Designing a minibinder against a flavodoxin-like protein

The target is a flavodoxin-like domain-containing protein from Bacillota, possibly one domain of it: MKDVLCIYYSRTGKTKQAMEEVALALDAELVEITDGQDRSGFSGFMLSGMEAMRRSTRPLKPFETERNLENYRLVVLGTPVWAGRCSSVIRALLKRRGLEMKRVAYLLTRDSDKRYEEIYDQMDQYVSKPRIAAGSVRVGDVGYAFWRDKFIQEVKAFLG

The starting design is a helical minibinder of 75 residues: MDEKDLKEMEKLFKKLIKKANKKKLNKKNQEKFLLLFEFMKNDSGLRNYFEKKYGKKYKKFLKTVKKIKKKKKKK

Structure prediction before any mutation:
């Protein structure tokens, strides 16, 4: 059984790519979650932003993990940035299950040059102990691999 | 943002300005104004594009956002 769980939501596949790479590097269990809402196209882009601005959430579809969330040494949360906040799907997970997570780390995927590091503190509000590491990456950017690897090394330093 | 998404954003921007000029902004449309502002706030290229292309409409947009934010602070 794996000691690290990576959970993510991805609208366009960018967060999925980043989290697949991180999970492989950490030898972690990888789980995609969703609420089932279609967020494709420009209307989906606007919906995603509106939900984030409102901090609104929808019920998650059921998902399976090999262990109870409290039994992982670390839960790594992957989320796109929507309107300066985490996705509404990851917010829903944090609101309902965040206190079950022993320790957390965050990986943000963004579409602009702004890094959105203020989101780390926003996500910390849902968990009992602050994150052990956080990263902000832009998939397809020339600096992507550097920032992804920096995040992985910060997590590995925690894990020992 | 790709060219398709930008054109859709321009359509929405113009529609919202038209509604603001007619004083027909419901709560949902006010939220769309705030969302467009958030996108432009975080992307100087996008902001500069709208300012240059739309001029007076862009100034009206900023005024309307300011009005909406002022109303929300009272609540």
């Amino acid at each position: 059984m794996k000691d690290v769980l990576c959970i993510y939501y991805s609208r366009t596949g960018k967060t999925k790519q980043a989290m697949e790479e991180v999970a492989l590097a950490l030898d972690a269990e990888l789980v995609e979650i969703t609420d089932g809402q279609d967020r494709s196209g420009f209307s989906g882009f606007m919906l995603s932003g509106m939900e984030a601005m409102r901090r609104s959430t929808r019920p998650l579809k059921p998902f399976e993990t090999e262990r109870n969330l409290e039994n992982y040494r670390l839960v790594v949360l992957g989320t796109p940035v929507w309107a300066g906040r985490c996705s509404s799907v990851i917010r829903a997970l944090l609101k309902r299950r965040g206190l079950e997570m022993k320790r957390v780390a965050y990986l943000l995927t963004r579409d602009s040059d702004k890094r959105y590091e203020e989101i780390y503190d926003q996500m910390d509000q849902y968990v009992s102990k602050p994150r052990i590491a956080a990263g902000s990456v832009r998939v397809g950017d020339v600096g992507y691999a550097f920032w992804r690897d920096k995040f992985i090394q910060e997590v590995k330093a925690f894990l020992g | 943002m790709d060219e398709k998404d930008l054109k859709e954003m321009e359509k929405l921007f113009k529609k919202l300005i038209k509604k603001a000029n007619k004083k027909k902004l419901n709560k949902k449309n006010q939220e769309k104004f705030l969302l467009l502002f958030e996108f432009m706030k975080n992307d100087s290229g996008l902001r500069n594009y709208f300012e240059k292309k739309y001029g007076k409409k862009y100034k009206k947009f900023l005024k309307t956002v300011k009005k909406i934010k002022k109303k929300k602070k009272k609540k």

The site is largely nonpolar. Target residues F42, F45, M46, G49, M50, M53 and R54 lie in helices, while A83, G84, D111, S112, K114, Y116 and R138 lie in loops. The binder's first helix sits against target F42, F45 and M46, and its second runs across the methionines toward the loops. All structures and binding effects here are computed, and none has been measured.

Edits are always to the binder, and the residues it touches are the target's. Each variant is made from the best design so far and compared with it.

The first variant combines D5E, L35K and N42D. In the binder's first helix, D5 touches target F42. In the second, L35 rests on M46, G49, M50 and M53, and N42 on Y116. Together the edits are predicted to impair binding severely, and no reliable pose emerges. A lysine charge among methionines is a plausible cause, though the three effects cannot be separated.

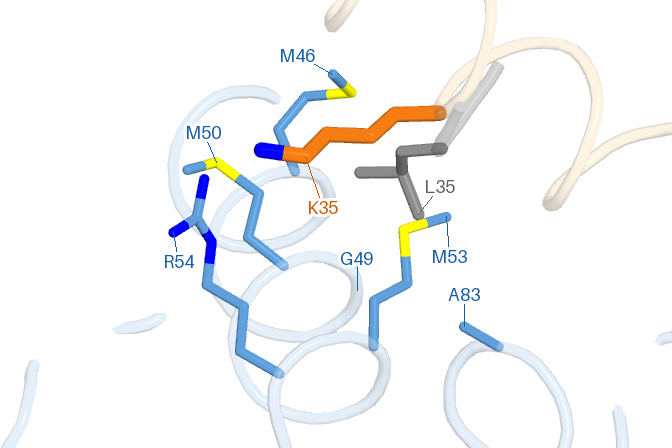
L35K near target M46, G49, M50 and M53, with the old side chain gray, the new one orange and target residues blue. Each close-up shows one of several predicted models, with close polar atoms joined by dashes; some don't hold up in repeat predictions, and the text doesn't count them.

K32F replaces a second-helix lysine that lies against M50. Predicted binding is about the same, so the edit is not kept. The ring reaches M46 as well as M50, but an extra nonpolar contact need not bring a gain.

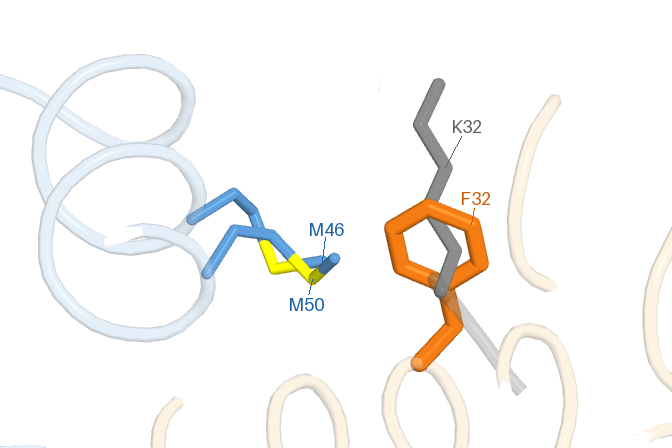
K32F with target M46 and M50.

L35H changes only the leucine lying across G49 and the three methionines. This variant is less likely to bind, by the model, and has no dependable pose. Glycine has no side chain, so G49 probably leaves a hollow that suits leucine better than a flat, polar ring.

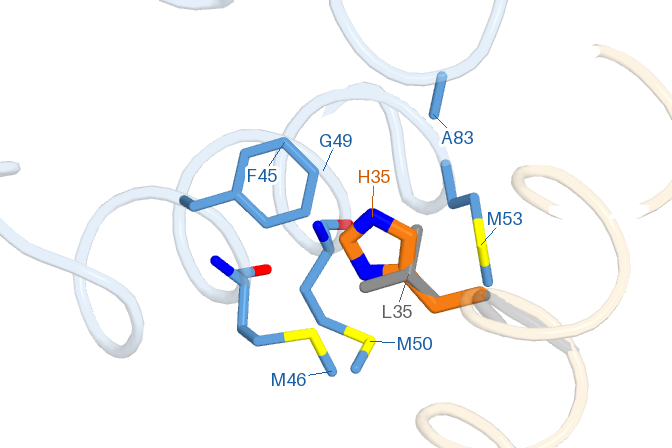
L35H on the earlier pose, near target M46, G49, M50 and M53.

Next come L34F, L36V and N42I, all in the second helix. Binder L34 grazes M53, L36 has no lasting contact, and N42 leans on Y116. The combination is predicted to impair binding greatly. With no trustworthy pose, there are no contacts to show which edit is responsible.

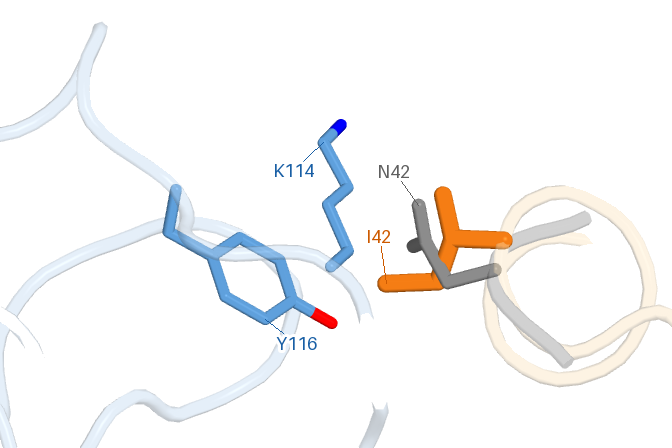
N42I on the earlier pose, with target K114 and Y116.

L35S puts a small hydroxyl-bearing side chain where leucine meets G49 and the methionines. By the model, binding becomes far less likely, and the binder finds no convincing placement. Lysine, histidine and serine differ in size but are all polar, which suggests that this position needs nonpolar bulk.

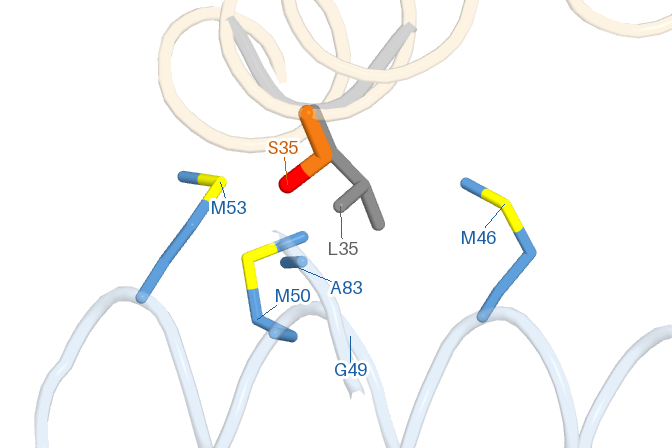
L35S on the earlier pose, near target M46, G49, M50 and M53.

Another variant joins E8F, E38K and F39N. Binder E8 touches F42 from the first helix, while E38 touches A83 and F39 touches F45 from the second. A large impairment of binding is predicted, again without a reliable pose. Losing the ring that covers target F45 could be costly, but either other edit may contribute.

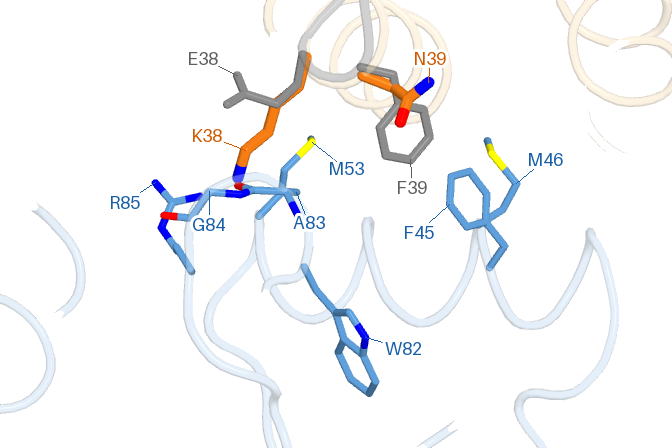
E38K and F39N on the earlier pose, near target F45, M53, A83 and R85.

M9L, G45S and K74S are made together. Binder M9, in the first helix, rests on F42, while its G45 and K74, in the third and fourth helices, have no steady target contact. The set is predicted to improve binding and becomes the best design so far. L9 still meets F42, and neither serine engages the target. The less flexible leucine may fit the ring better, or the serines may affect the fold; the contacts do not settle it.

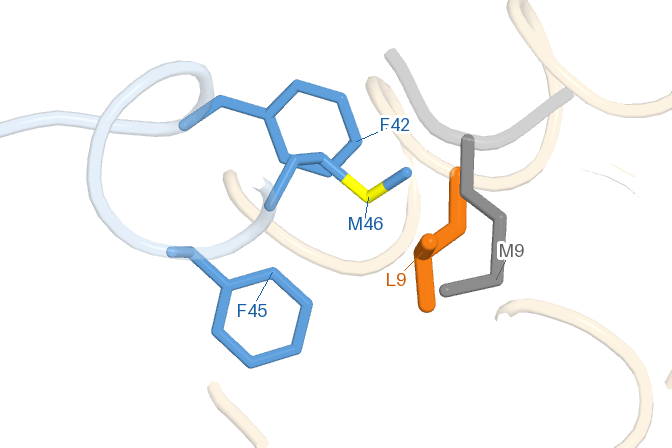
M9L with target F42, F45 and M46.

The next edits are L9G, E31V and L34G. Binder L9 contacts F42, L34 now rests on M53, and E31, in the second helix, lies on M50 and forms a salt bridge with R54. This variant is less likely to bind, by the model. G9 only brushes F42, G34 leaves M53, and V31 touches M50 and M53 without the bridge. The pose shifts, adding hydrogen bonds to target F42 and S43 but pulling binder L35 off M53. Lost packing, the missing charge pair and glycine's tendency to loosen helices could all matter.

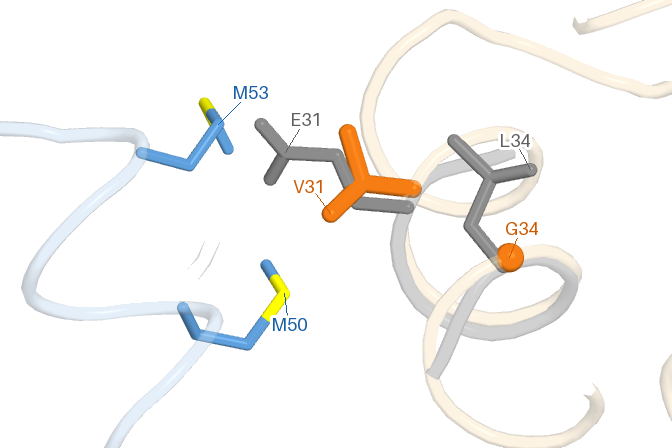
E31V and L34G with target M50 and M53, the old binder laid onto the new pose.

D5T replaces a first-helix aspartate that by now only skims F42. It is predicted to improve binding greatly and is carried forward. T5 lies against both F42 and F45. Threonine has a methyl group and no charge, so it probably suits these aromatic rings better than a carboxylate, which prefers water.

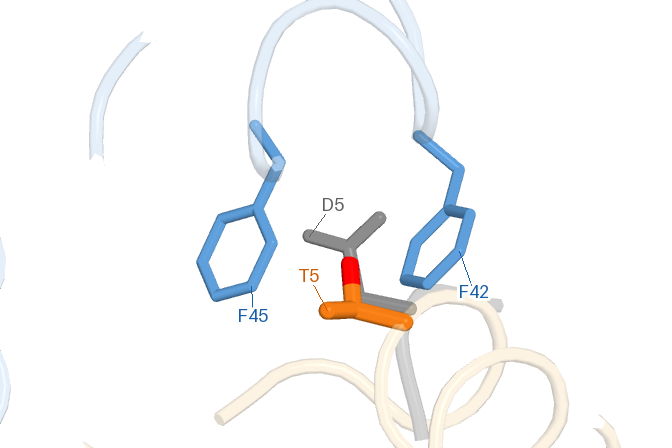
D5T with target F42 and F45.

E31N, K32D and F39T then alter the second helix. Binder E31 contacts M50 and pairs with R54, K32 grazes M50, and F39 covers F45 and G49. The model makes this variant far less likely to bind and gives no dependable pose. The salt bridge and the aromatic ring go at once, so neither can be singled out.

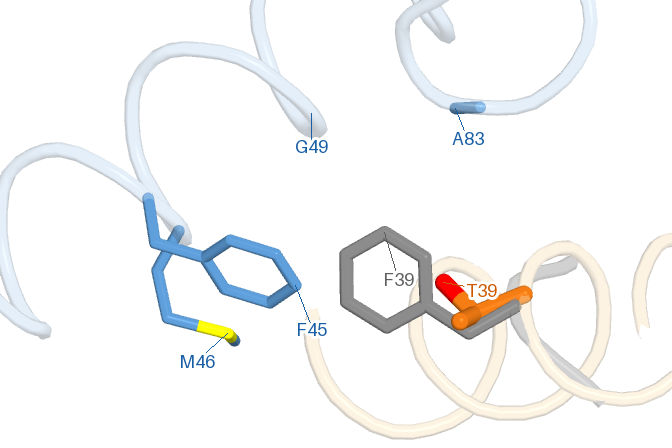
F39T on the earlier pose, near target F45, M46, G49 and A83.

E38Q removes the charge from a glutamate that now leans on M53. Predicted binding hardly moves, and the edit is dropped. Q38 contacts A83 and hydrogen-bonds to its backbone, binder F39 also reaches A83, and T5 slips off F42. The new bond may only repay the cost of taking the amide out of water.

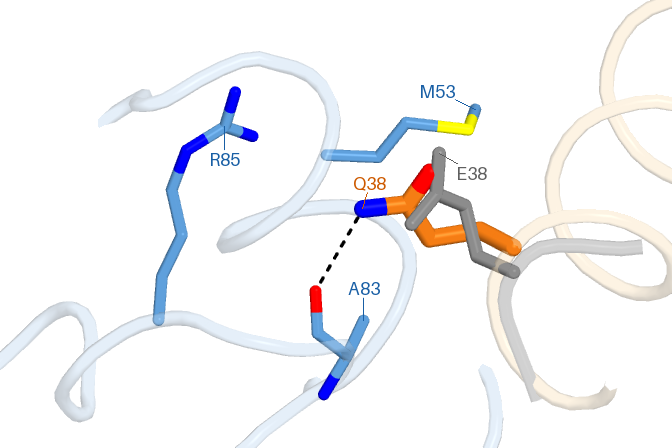
E38Q with target M53, A83 and R85.

E31F changes just the glutamate that touches M50 and pairs with R54. The edit is predicted to impair binding. The ring lies against M50, M53 and R54, and binder F39 gains M46, but the salt bridge is gone. The charge pair seems worth more than the added packing, consistent with the earlier variants carrying valine or asparagine here.

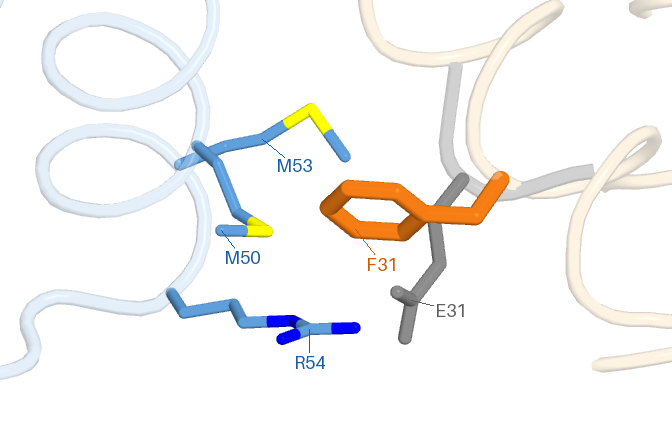
E31F with target M50, M53 and R54.

E8F now appears alone, replacing the glutamate beside target F42. Binding is much less likely, by the model. F8 reaches F42 and M46, and binder E38 gains A83, but L9 loses both F42 and F45, and T5 loses F42. The bulky ring probably crowds its neighbor L9 off the target. This edit may also have contributed to the earlier result with E38K and F39N.

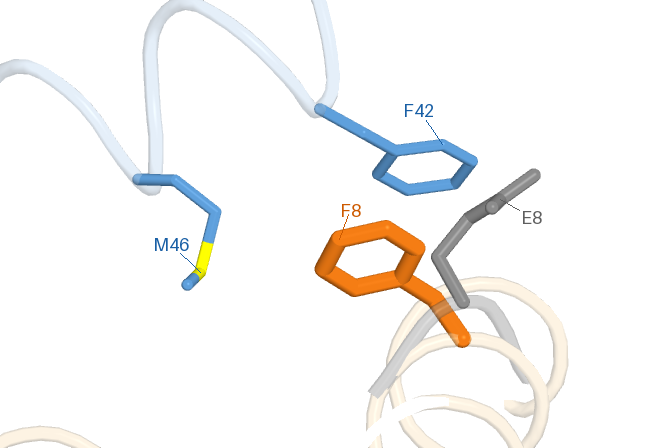
E8F with target F42 and M46.

E38V puts a short, branched side chain in place of the glutamate against M53. It is predicted to improve binding and joins the best design so far. V38 settles on A83, although binder T5 loses F42. Since glutamine made little difference, removing the charge seems insufficient; a compact nonpolar group beside the target's alanine is the likelier advantage.

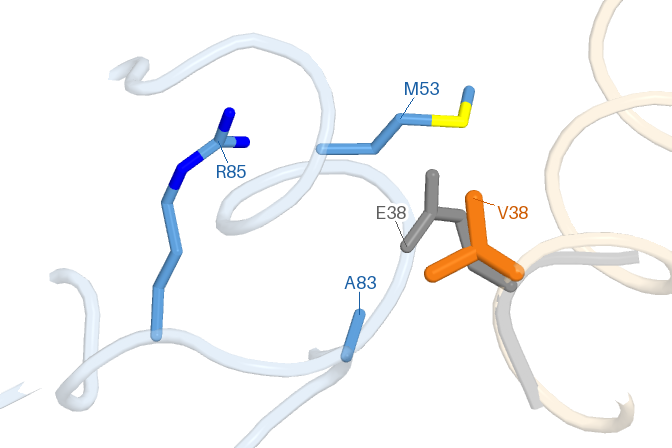
E38V with target M53, A83 and R85.

F39Y adds a hydroxyl to the ring covering F45 and G49. The variant is about as likely to bind, by the model, and phenylalanine stays. Y39 keeps both contacts, adds A83 and hydrogen-bonds to the backbone of F45. The shared ring probably does the useful work.

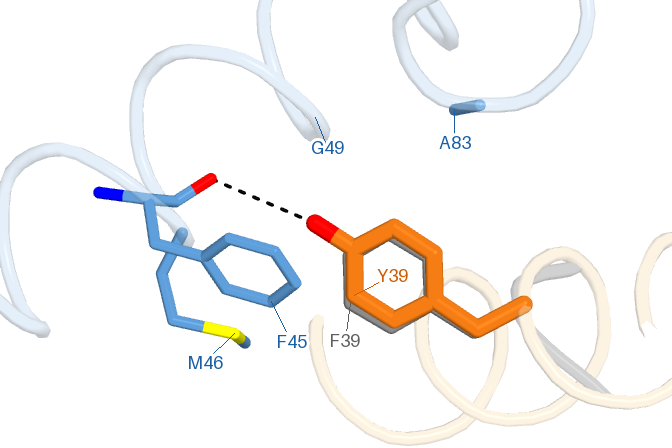
F39Y with target F45, M46, G49 and A83.

F37N changes a second-helix residue with no steady target contact. No real change in binding is predicted, and it is not adopted. N37 also stays clear of the target, which probably explains the tolerance.

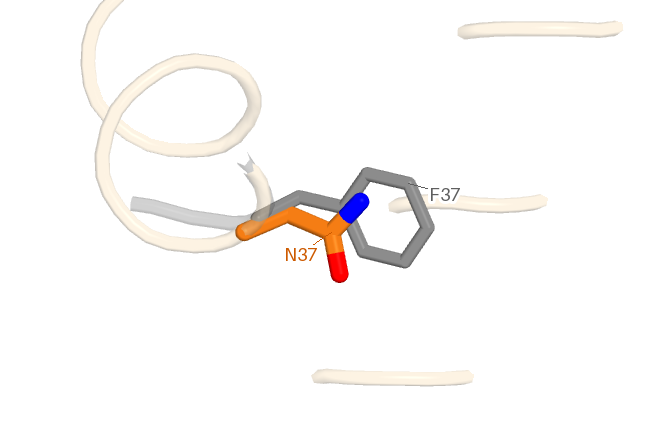
F37N, with no target residue close enough to be drawn.

D43Y enlarges a binder loop residue that rests on S112. This is predicted to impair binding. Y43 touches D111 and S112, binder T5 regains F42, and F39 reaches M46. Meanwhile binder N42 gains a hydrogen bond to Y116 but loses one to K114. The ring may disturb this polar corner, though such mixed changes leave the cause uncertain.

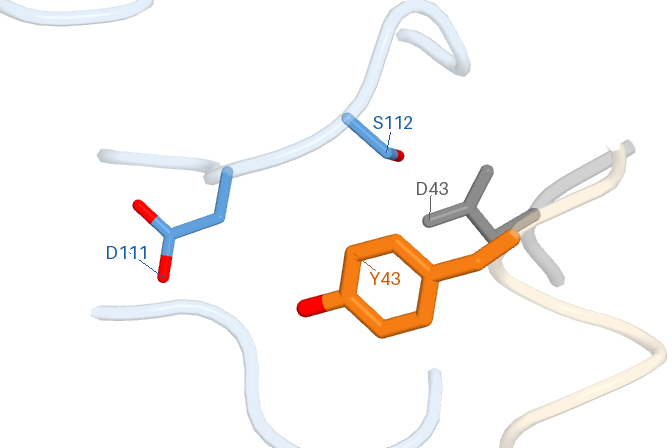
D43Y with target D111 and S112.

K28L replaces a second-helix lysine that has no lasting contact. Predicted binding is essentially unchanged, so lysine stays. L28 just brushes R54, apparently too peripheral to help, and binder F39 loses G49.

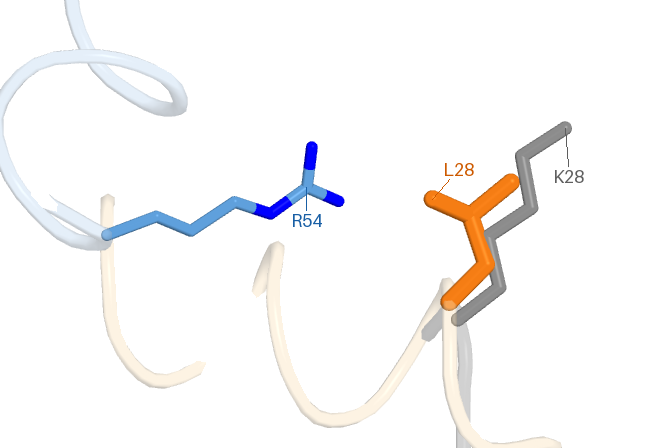
K28L with target R54.

The best design overall carries D5T, M9L, E38V, G45S and K74S. By the model, it is far more likely to bind than the start, and its interface is predicted with confidence. Its sequence is: MDEKTLKELEKLFKKLIKKANKKKLNKKNQEKFLLLFVFMKNDSSLRNYFEKKYGKKYKKFLKTVKKIKKKKKSK

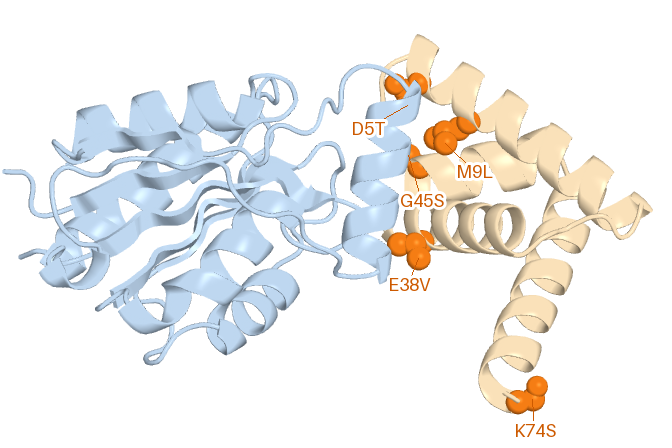
The final complex, with the target pale blue, the binder pale orange and side chains that differ from the start as orange spheres.

The predictions favor a closely fitted nonpolar center, with leucine at binder position 35 over target G49 and the methionines, and an aromatic ring at 39 against F45. Binder L9, L12 and L34 extend this packing onto target F42, M46 and M53. Compact, uncharged side chains are favored at binder positions 5 and 38: threonine by target F45 and valine by A83. At the polar edges, the model favors keeping binder E31 paired with target R54, and binder N42 and D43 against the target loop carrying S112, K114 and Y116. It argues against polar residues at binder position 35 and bulky rings at 8, 31 and 43, where added contacts come at the expense of existing ones.